Designing a minibinder against a Bacillaceae methyltransferase

Target methyltransferase: MAEKNYDKQLNIETGPERNIKPFLNYYPYEPTPYPVLEQLAKNIELKPSDHVVDYGCGKGRLLFYLNAVFGVNARGIEMDDHLYFLAEKNRLHYLQHRPKSKYQIQFFCMHAEKYIVQPIDNKFYFFNPFSVPIFIKVFNNIMESLEQFDREVDLIFYYPSIEYLSFLENRTIFQLTKEIKIEGEFEHNPNERILIYSYR

Starting minibinder, 73 residues: MDITDAQYRVLIMILIRIDEEGRRDAKILLNLYGIDESERWLDKEFEESFKDDPEMRRKYAEAKEFIEEFRKQ

Predicted complex (target, then binder):
């Protein structure tokens, strides 16, 4: 019910997909549920000047939602060319009702570890998109950007993997600054939470 | 903000799909980015990438006709 209502309000389609080719170390397409996005939005402060990168963005749901609620700039990274095509179609439909956002949302069809982090990118979203070796490469790219263009950033994890957290806690200077337990879900599955790791 | 080559390819494929969904998406694209600019993108990609492909030549011709019809509205 809520899933179809939000897709309709945003003029997009982010339902399930079959026939997505598997790729080693990348996990299957699954959009962040809208109830999770609602709880993220209630507990995070985003501004139009923020630039969100969604690693493994699928059909783009997270980025359209955050642009609609906060006016953020958005970059989606998706390696599957079919999902990438569907995200670009969603962008056209989304923009039909929101022409002011026409340059705010971009998608890139590429492996996440090859994305060159831009100096303005400051919010990085992960919904368990790939294995920890790929995540470490992505993290190192973020750190290279920070070495060149020091700035405050947040790493945002929905459904965080134990391996990701072990790396962050034991090998990085990022600090856990927020935990958002997903109401109605966390009681049954402690992975149903959002963790925010920050660099200041 | 510049559109990447991959985005151009996706937008070109939308422009040259002449079914009902493709026509709707093409109208949205033309209104959003401008008819002249979208046509320049199409012409550039055709010349650089697929002018020697007979099937793509036919699709390109259909897209040009669609753009002309849209321009007259």
């Amino acid at each position: 019910m809520a899933e179809k209502n939000y897709d309709k309000q945003l003029n997009i389609e982010t339902g399930p997909e079959r026939n997505i080719k598997p790729f080693l170390n990348y996990y299957p397409y699954e959009p962040t549920p809208y109830p999770v996005l609602e709880q993220l939005a209630k507990n995070i402060e985003l501004k139009p000047s923020d630039h969100v990168v969604d690693y493994g963005c699928g059909k783009g749901r997270l980025l359209f939602y955050l642009n609609a609620v906060f006016g953020v700039n958005a970059r989606g990274i998706e390696m599957d060319d079919h999902l990438y095509f569907l995200a670009e179609k969603n962008r056209l439909h989304y923009l039909q009702h929101r022409p002011k956002s026409k340059y705010q949302i971009q998608f890139f069809c590429m492996h996440a570890e090859k994305y060159i982090v831009q100096p303005i990118d400051n919010k990085f979203y992960f919904f368990n998109p790939f294995s920890v070796p790929i995540f470490i490469k992505v993290f190192n790219n973020i750190m290279e950007s920070l070495e060149q263009f020091d700035r405050e950033v947040d790493l945002i994890f929905y459904y965080p993997s134990i391996e990701y957290l072990s790396f962050l806690e034991n090998r990085t200077i990022f600090q856990l600054t927020k935990e958002i337990k997903i109401e109605g879900e966390f009681e049954h599955n402690p992975n149903e939470r959002i963790l925010i790791y920050s660099y200041r | 903000m510049d559109i990447t080559d991959a985005q151009y390819r996706v937008l070109i494929m939308i422009l040259i799909r002449i079914d009902e969904e493709g026509r709707r998406d093409a109208k949205i694209l033309l209104n959003l980015y401008g008819i002249d600019e979208s046509e320049r993108w199409l012409d550039k990609e055709f010349e650089e990438s697929f002018k020697d492909d007979p099937e793509m030549r036919r699709k390109y011709a259909e897209a040009k006709e669609f753009i002309e019809e849209f321009r007259k509205q």

The site is a largely helical stretch of the target, from Tyr84 to Gln96, and the loop carrying Pro99, Lys102 and Tyr103. It mixes hydrophobic side chains, such as Phe85, Leu92 and Leu95, with polar ones, such as Lys89, Arg91 and His93. The binder starts with its first helix against Tyr84, Phe85, Glu88 and Leu92, and its second reaching from Lys89 to the loop.

Every structure and binding outcome here comes from computation, not experiment. Each trial mutates the binder and is compared with the working design, the best so far.

1. Q: What does I14Q+K27R do, with one mutation in each of the first two helices?

A: It ranks better and becomes the working design. Ile14 only grazed the target's Leu92, whereas Gln14 rests against Phe85. Position 27 has no lasting contact as lysine or arginine. The binder shifts, bringing its Leu11 against Phe85 and Glu88 while giving up contacts with Tyr84. The new seating may help, but neither mutation can be credited alone.

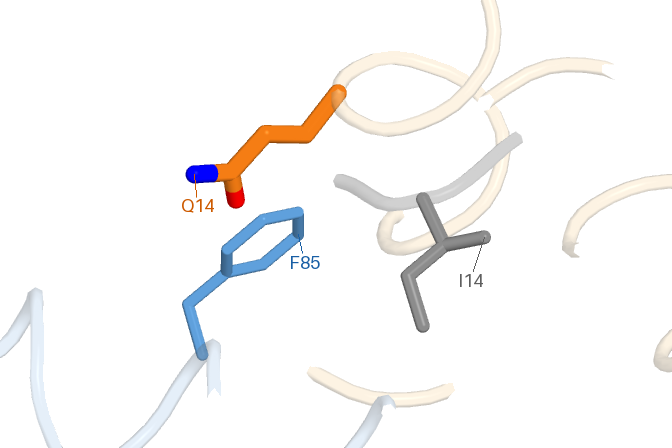
I14Q beside the target's Phe85, with the old binder laid onto the new pose; in close-ups the old side chain is gray, the new one orange and target residues blue. Each close-up shows one of several predicted models, with close polar atoms joined by dashes; the text goes by what most predictions agree on, which may be fewer bonds.

2. Q: How does L11Y, in the first helix, fare?

A: Predicted affinity falls, so the working design stays. Leu11 lay against the target's Phe85 and Glu88, and with tyrosine there the model cannot place the binder reliably. The larger ring may not suit this arrangement of the helix.

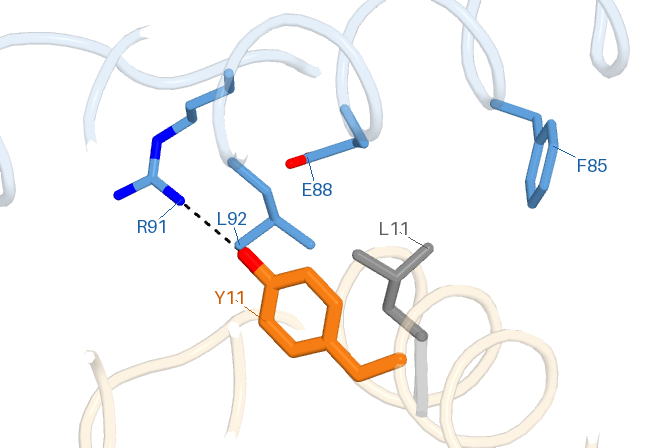
L11Y with the target's Phe85, Glu88, Arg91 and Leu92.

3. Q: And L11Y+Q14I, which also restores the starting residue at position 14?

A: Predicted affinity rises, and both mutations are kept. The binder shifts again. Where Leu11 met Phe85 and Glu88, Tyr11 hydrogen-bonds to the target's Arg91 and lies against Leu92. Ile14 trades glutamine's packing on Phe85 for light contact with Phe85, Lys89 and Leu92, and the binder's Ala6 and Gln7 regain Tyr84. Only position 14 differs from trial 2, so the value of Tyr11 appears to depend on this neighbour one helical turn away.

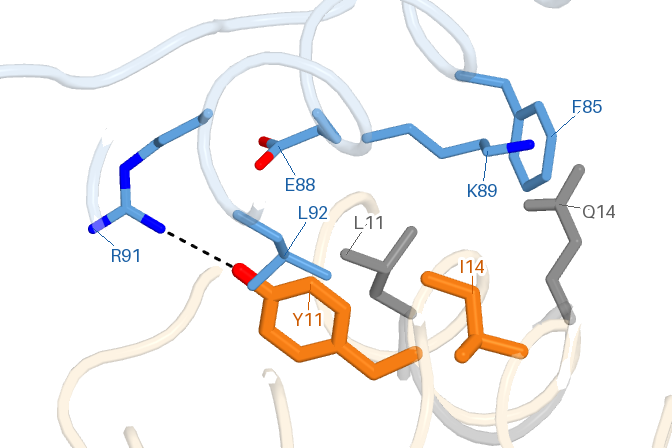
L11Y+Q14I with the target's Phe85, Glu88, Lys89, Arg91 and Leu92.

4. Q: What happens with D25E, in the second helix?

A: It ranks far worse and is dropped. Asp25 formed a salt bridge with the target's Lys89 and a hydrogen bond with His93; the variant has no dependable pose. Glutamate keeps the charge but adds a methylene group, which suggests that length or flexibility matters here.

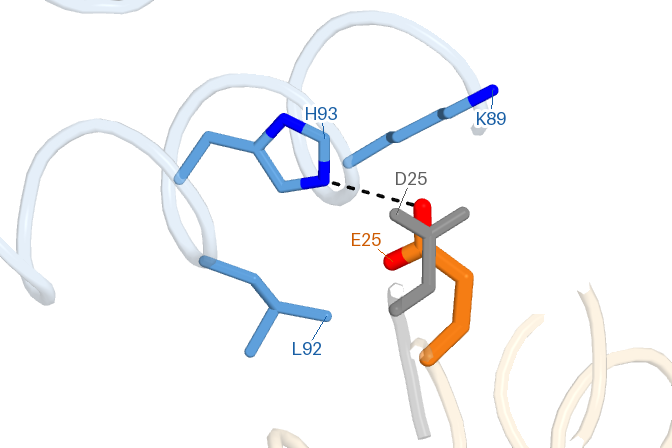
D25E with the target's Lys89, Leu92 and His93.

5. Q: What about Q7R+R24Y+D25R, spread over the first two helices?

A: Predicted affinity decreases sharply, and the set is discarded. Gln7 had a backbone hydrogen bond with the target's Tyr84 and lay against Glu88, while Arg24 bonded to the target's Asn11 and rested on His93. No trustworthy pose remains. Replacing Asp25 with a positive charge near Lys89 is a plausible cause, though the three changes cannot be separated.

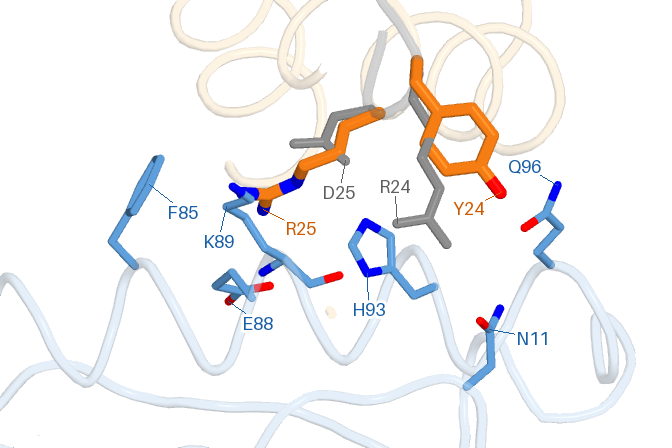
D25R+R24Y laid onto the earlier design's pose, with the target's Asn11, Phe85, Glu88, Lys89, His93 and Gln96.

6. Q: How does M13R+D25T+Y33D, in the same two helices, compare?

A: It is predicted to diminish binding greatly and is not kept. Met13 lay on the target's Phe85, and Tyr33 bonded to Arg91 while leaning on Lys102. Both become charged, and threonine cannot reproduce the Asp25 salt bridge. The binder's position becomes uncertain, and any of these changes could be responsible.

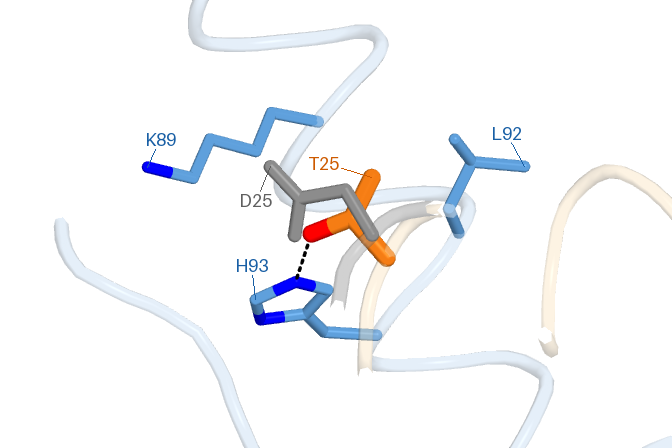
D25T with the target's Lys89, Leu92 and His93.

7. Q: What follows from Q7E+E21Q+L32F, again in those helices?

A: This variant ranks much worse, leaving the working design unchanged. It puts an acid where Gln7 met the target's Glu88, removes the charge that paired Glu21 with Lys89, and puts a ring where Leu32 fitted against Leu95 and Lys102. Repulsion, lost attraction or crowding might each contribute, but there is no reliable pose to inspect.

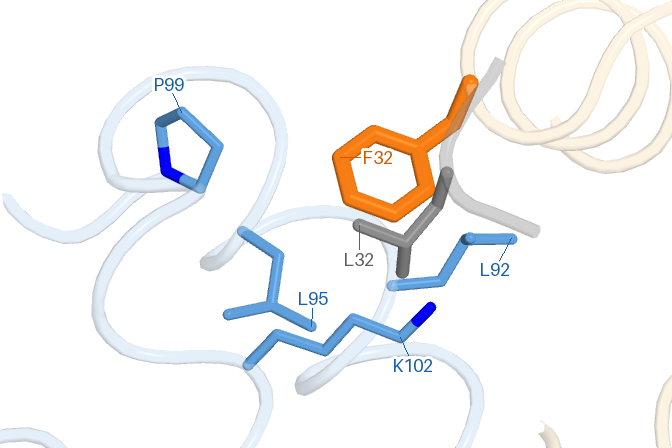
L32F with the target's Leu92, Leu95, Pro99 and Lys102.

8. Q: What does I18G do in the loop between those helices?

A: Predicted affinity increases, and Gly18 is carried forward. Neither residue has a steady hold on the target. Elsewhere, the binder's Arg24 gains a hydrogen bond to His93, while its Arg17 comes close to the like-charged Lys89. Glycine allows backbone angles that isoleucine resists, so it may ease the turn between the helices.

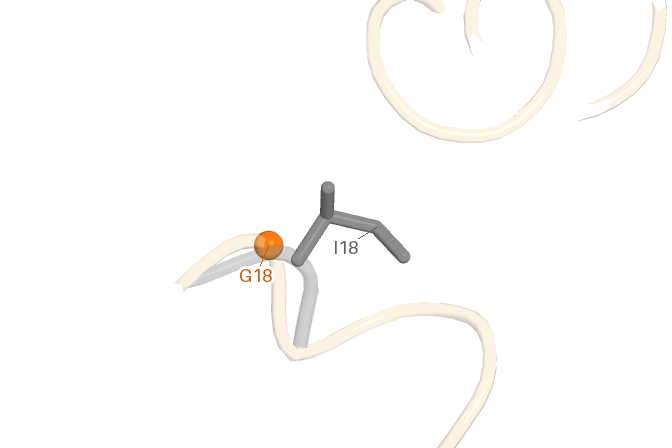
I18G, with no target residue close enough to draw.

9. Q: How does the second helix respond to E21D+D25E+L29I?

A: Predicted affinity falls steeply, and the mutations are set aside. The shorter Asp21 loses Glu21's salt bridge to the target's Lys89. Glu25 this time keeps the bonds to Lys89 and His93, so glutamate can reach both partners. Ile29 presses on Leu92, which Leu29 only brushed. The missing bridge is the clearest loss, although D25E was also costly alone.

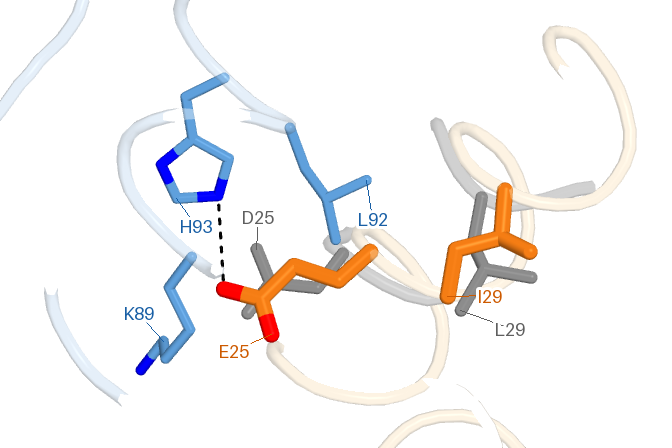
D25E+L29I with the target's Lys89, Leu92 and His93.

10. Q: What is the effect of Q7W+L32D, near opposite ends of the helix pair?

A: The variant ranks far worse and is rejected, with no reliable placement on the target. Tryptophan adds bulk where Gln7 met Tyr84 and Glu88. Aspartate puts a charge where Leu32 packed against Leu95 and Lys102, plausibly sacrificing hydrophobic contact despite the nearby lysine.

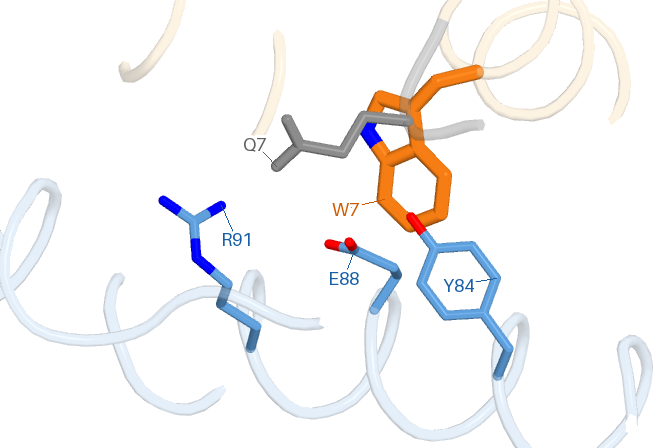
Q7W laid onto the earlier design's pose, with the target's Tyr84, Glu88 and Arg91.

11. Q: And E21Q+L29I, both in the second helix?

A: Predicted affinity decreases greatly, so neither is retained. Gln21 has glutamate's length without its charge, and merely skims the target's Lys89 and His93. Ile29 again packs against Leu92, and the binder's Arg24 loses its bond to His93. With trial 9, this suggests that position 21 needs both charge and reach, although L29I is present in both trials and could share the blame.

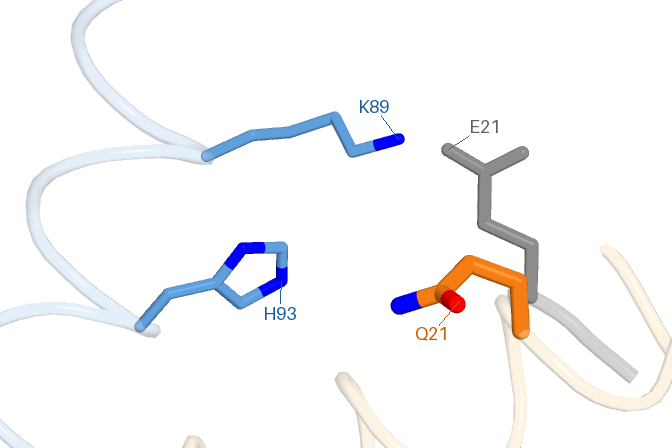
E21Q with the target's Lys89 and His93.

12. Q: What does Q7I+L32E do at the positions changed in trial 10?

A: It is predicted to diminish binding severely and goes no further. A branched hydrophobic residue replaces Gln7 beside the target's Tyr84 and Glu88, and an acid again replaces Leu32 beside Leu95. The pose is unresolved. Positions 7 and 32 have changed together in trials 7, 10 and 12, so their separate costs are unknown.

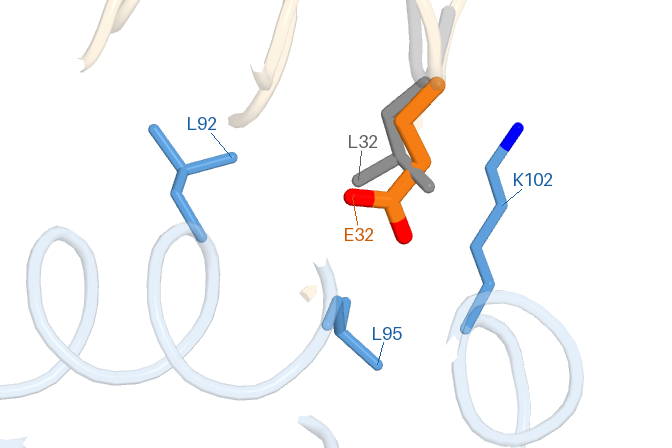
L32E laid onto the earlier design's pose, with the target's Leu92, Leu95 and Lys102.

13. Q: How does I35V+E45R, in the third helix, turn out?

A: It ranks far worse and is not adopted. Neither position holds the target before or after, yet the binder moves. Its second helix gains contacts with Leu92, Pro99 and Lys102, while Gln7 loses Tyr84 and Glu88, and Val10 loses Phe85. The charge reversal at position 45 might disturb the binder's own fold, but the contacts do not establish a cause.

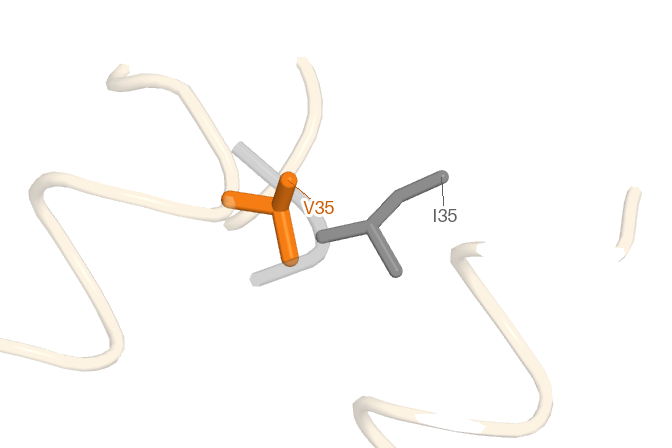
I35V, with no target residue within drawing range.

14. Q: What comes of Y8F+I16S+I35V, in the first and third helices?

A: The trio is predicted to boost binding and joins the working design. None of these positions has steady target contact in either form. The binder's Leu29 settles onto Leu92, Leu32 reaches Pro99, and Tyr33 bonds to the backbone of Lys102. Meanwhile Gln7 leaves Glu88, Tyr11 leaves Leu92, and Arg24 loses its bond to His93. The gains echo trial 13, which shares I35V, but here Gln7 keeps Tyr84 and Val10 keeps Phe85, which may explain the difference.

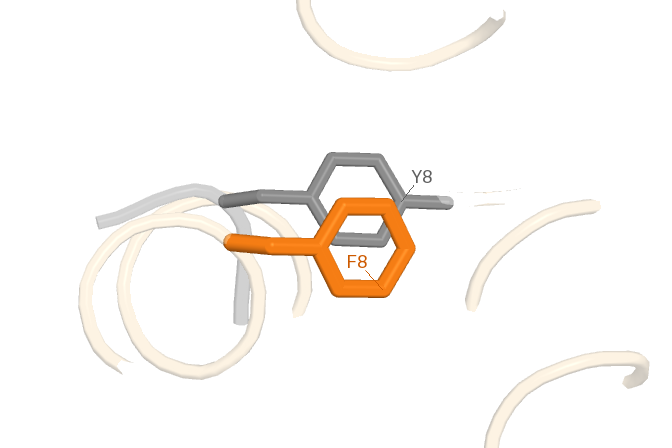
Y8F, with no target residue near enough to show.

15. Q: What does R17K+S38V, also in the first and third helices, bring?

A: Predicted affinity rises, and both are kept. Arg17 sat close to the target's positively charged Lys89, whereas Lys17, though still positive, makes no lasting contact. Position 38 stays clear of the target as serine or valine. Reduced repulsion is a reasonable inference, but S38V may also contribute.

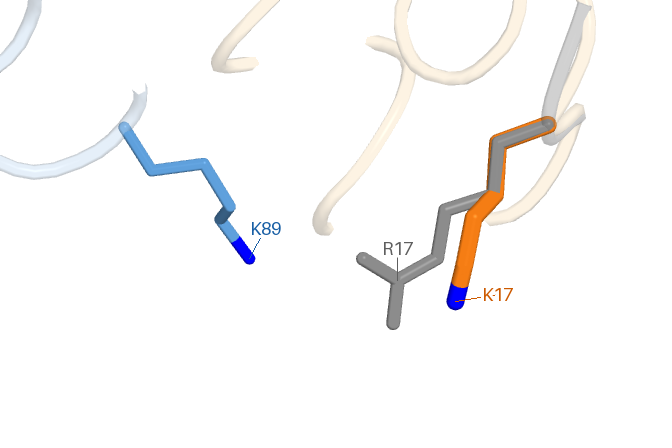
R17K with the target's Lys89.

The design from trial 15 is the overall best. It ranks far better than the start, has a confidently predicted interface, and carries Y8F+L11Y+I16S+R17K+I18G+K27R+I35V+S38V.

Final minibinder: MDITDAQFRVYIMILSKGDEEGRRDARILLNLYGVDEVERWLDKEFEESFKDDPEMRRKYAEAKEFIEEFRKQ

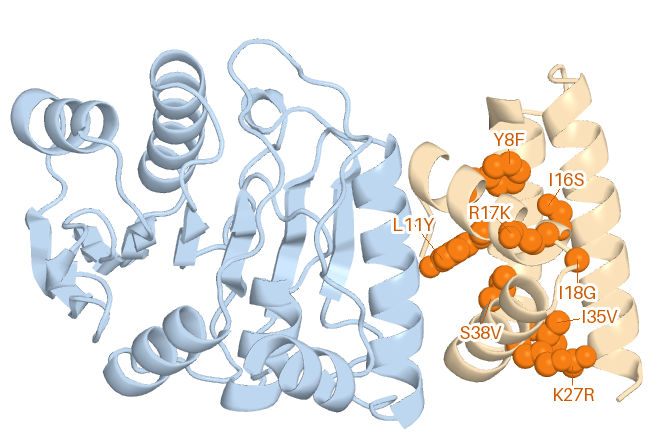
The whole final complex, with the target pale blue, the binder pale orange and side chains that differ from the start as orange spheres.

What does this target want? The predictions favor two acids at its Lys89: the binder's longer Glu21 and shorter Asp25, which also bonds to His93. They favor hydrophobic side chains on either side, with the binder's Ala6, Val10 and Met13 over Tyr84 and Phe85, and its Ile28, Leu29 and Leu32 over Leu92, Leu95 and Pro99. Two binder tyrosines hydrogen-bond to Arg91: Tyr11, favored alongside Ile14 but not Gln14, and Tyr33, which also holds Lys102 and Tyr103. Gln7 keeps a backbone hydrogen bond with Tyr84, and glycine suits the turn at position 18.

The predictions argue against lengthening Asp25. On the weaker evidence of combined mutations, they also disfavor shortening or neutralizing Glu21, replacing Gln7 and Leu32, and placing positive charge close to Lys89. Positions away from the interface deserve care too, since changing them can move the modelled ranking either way.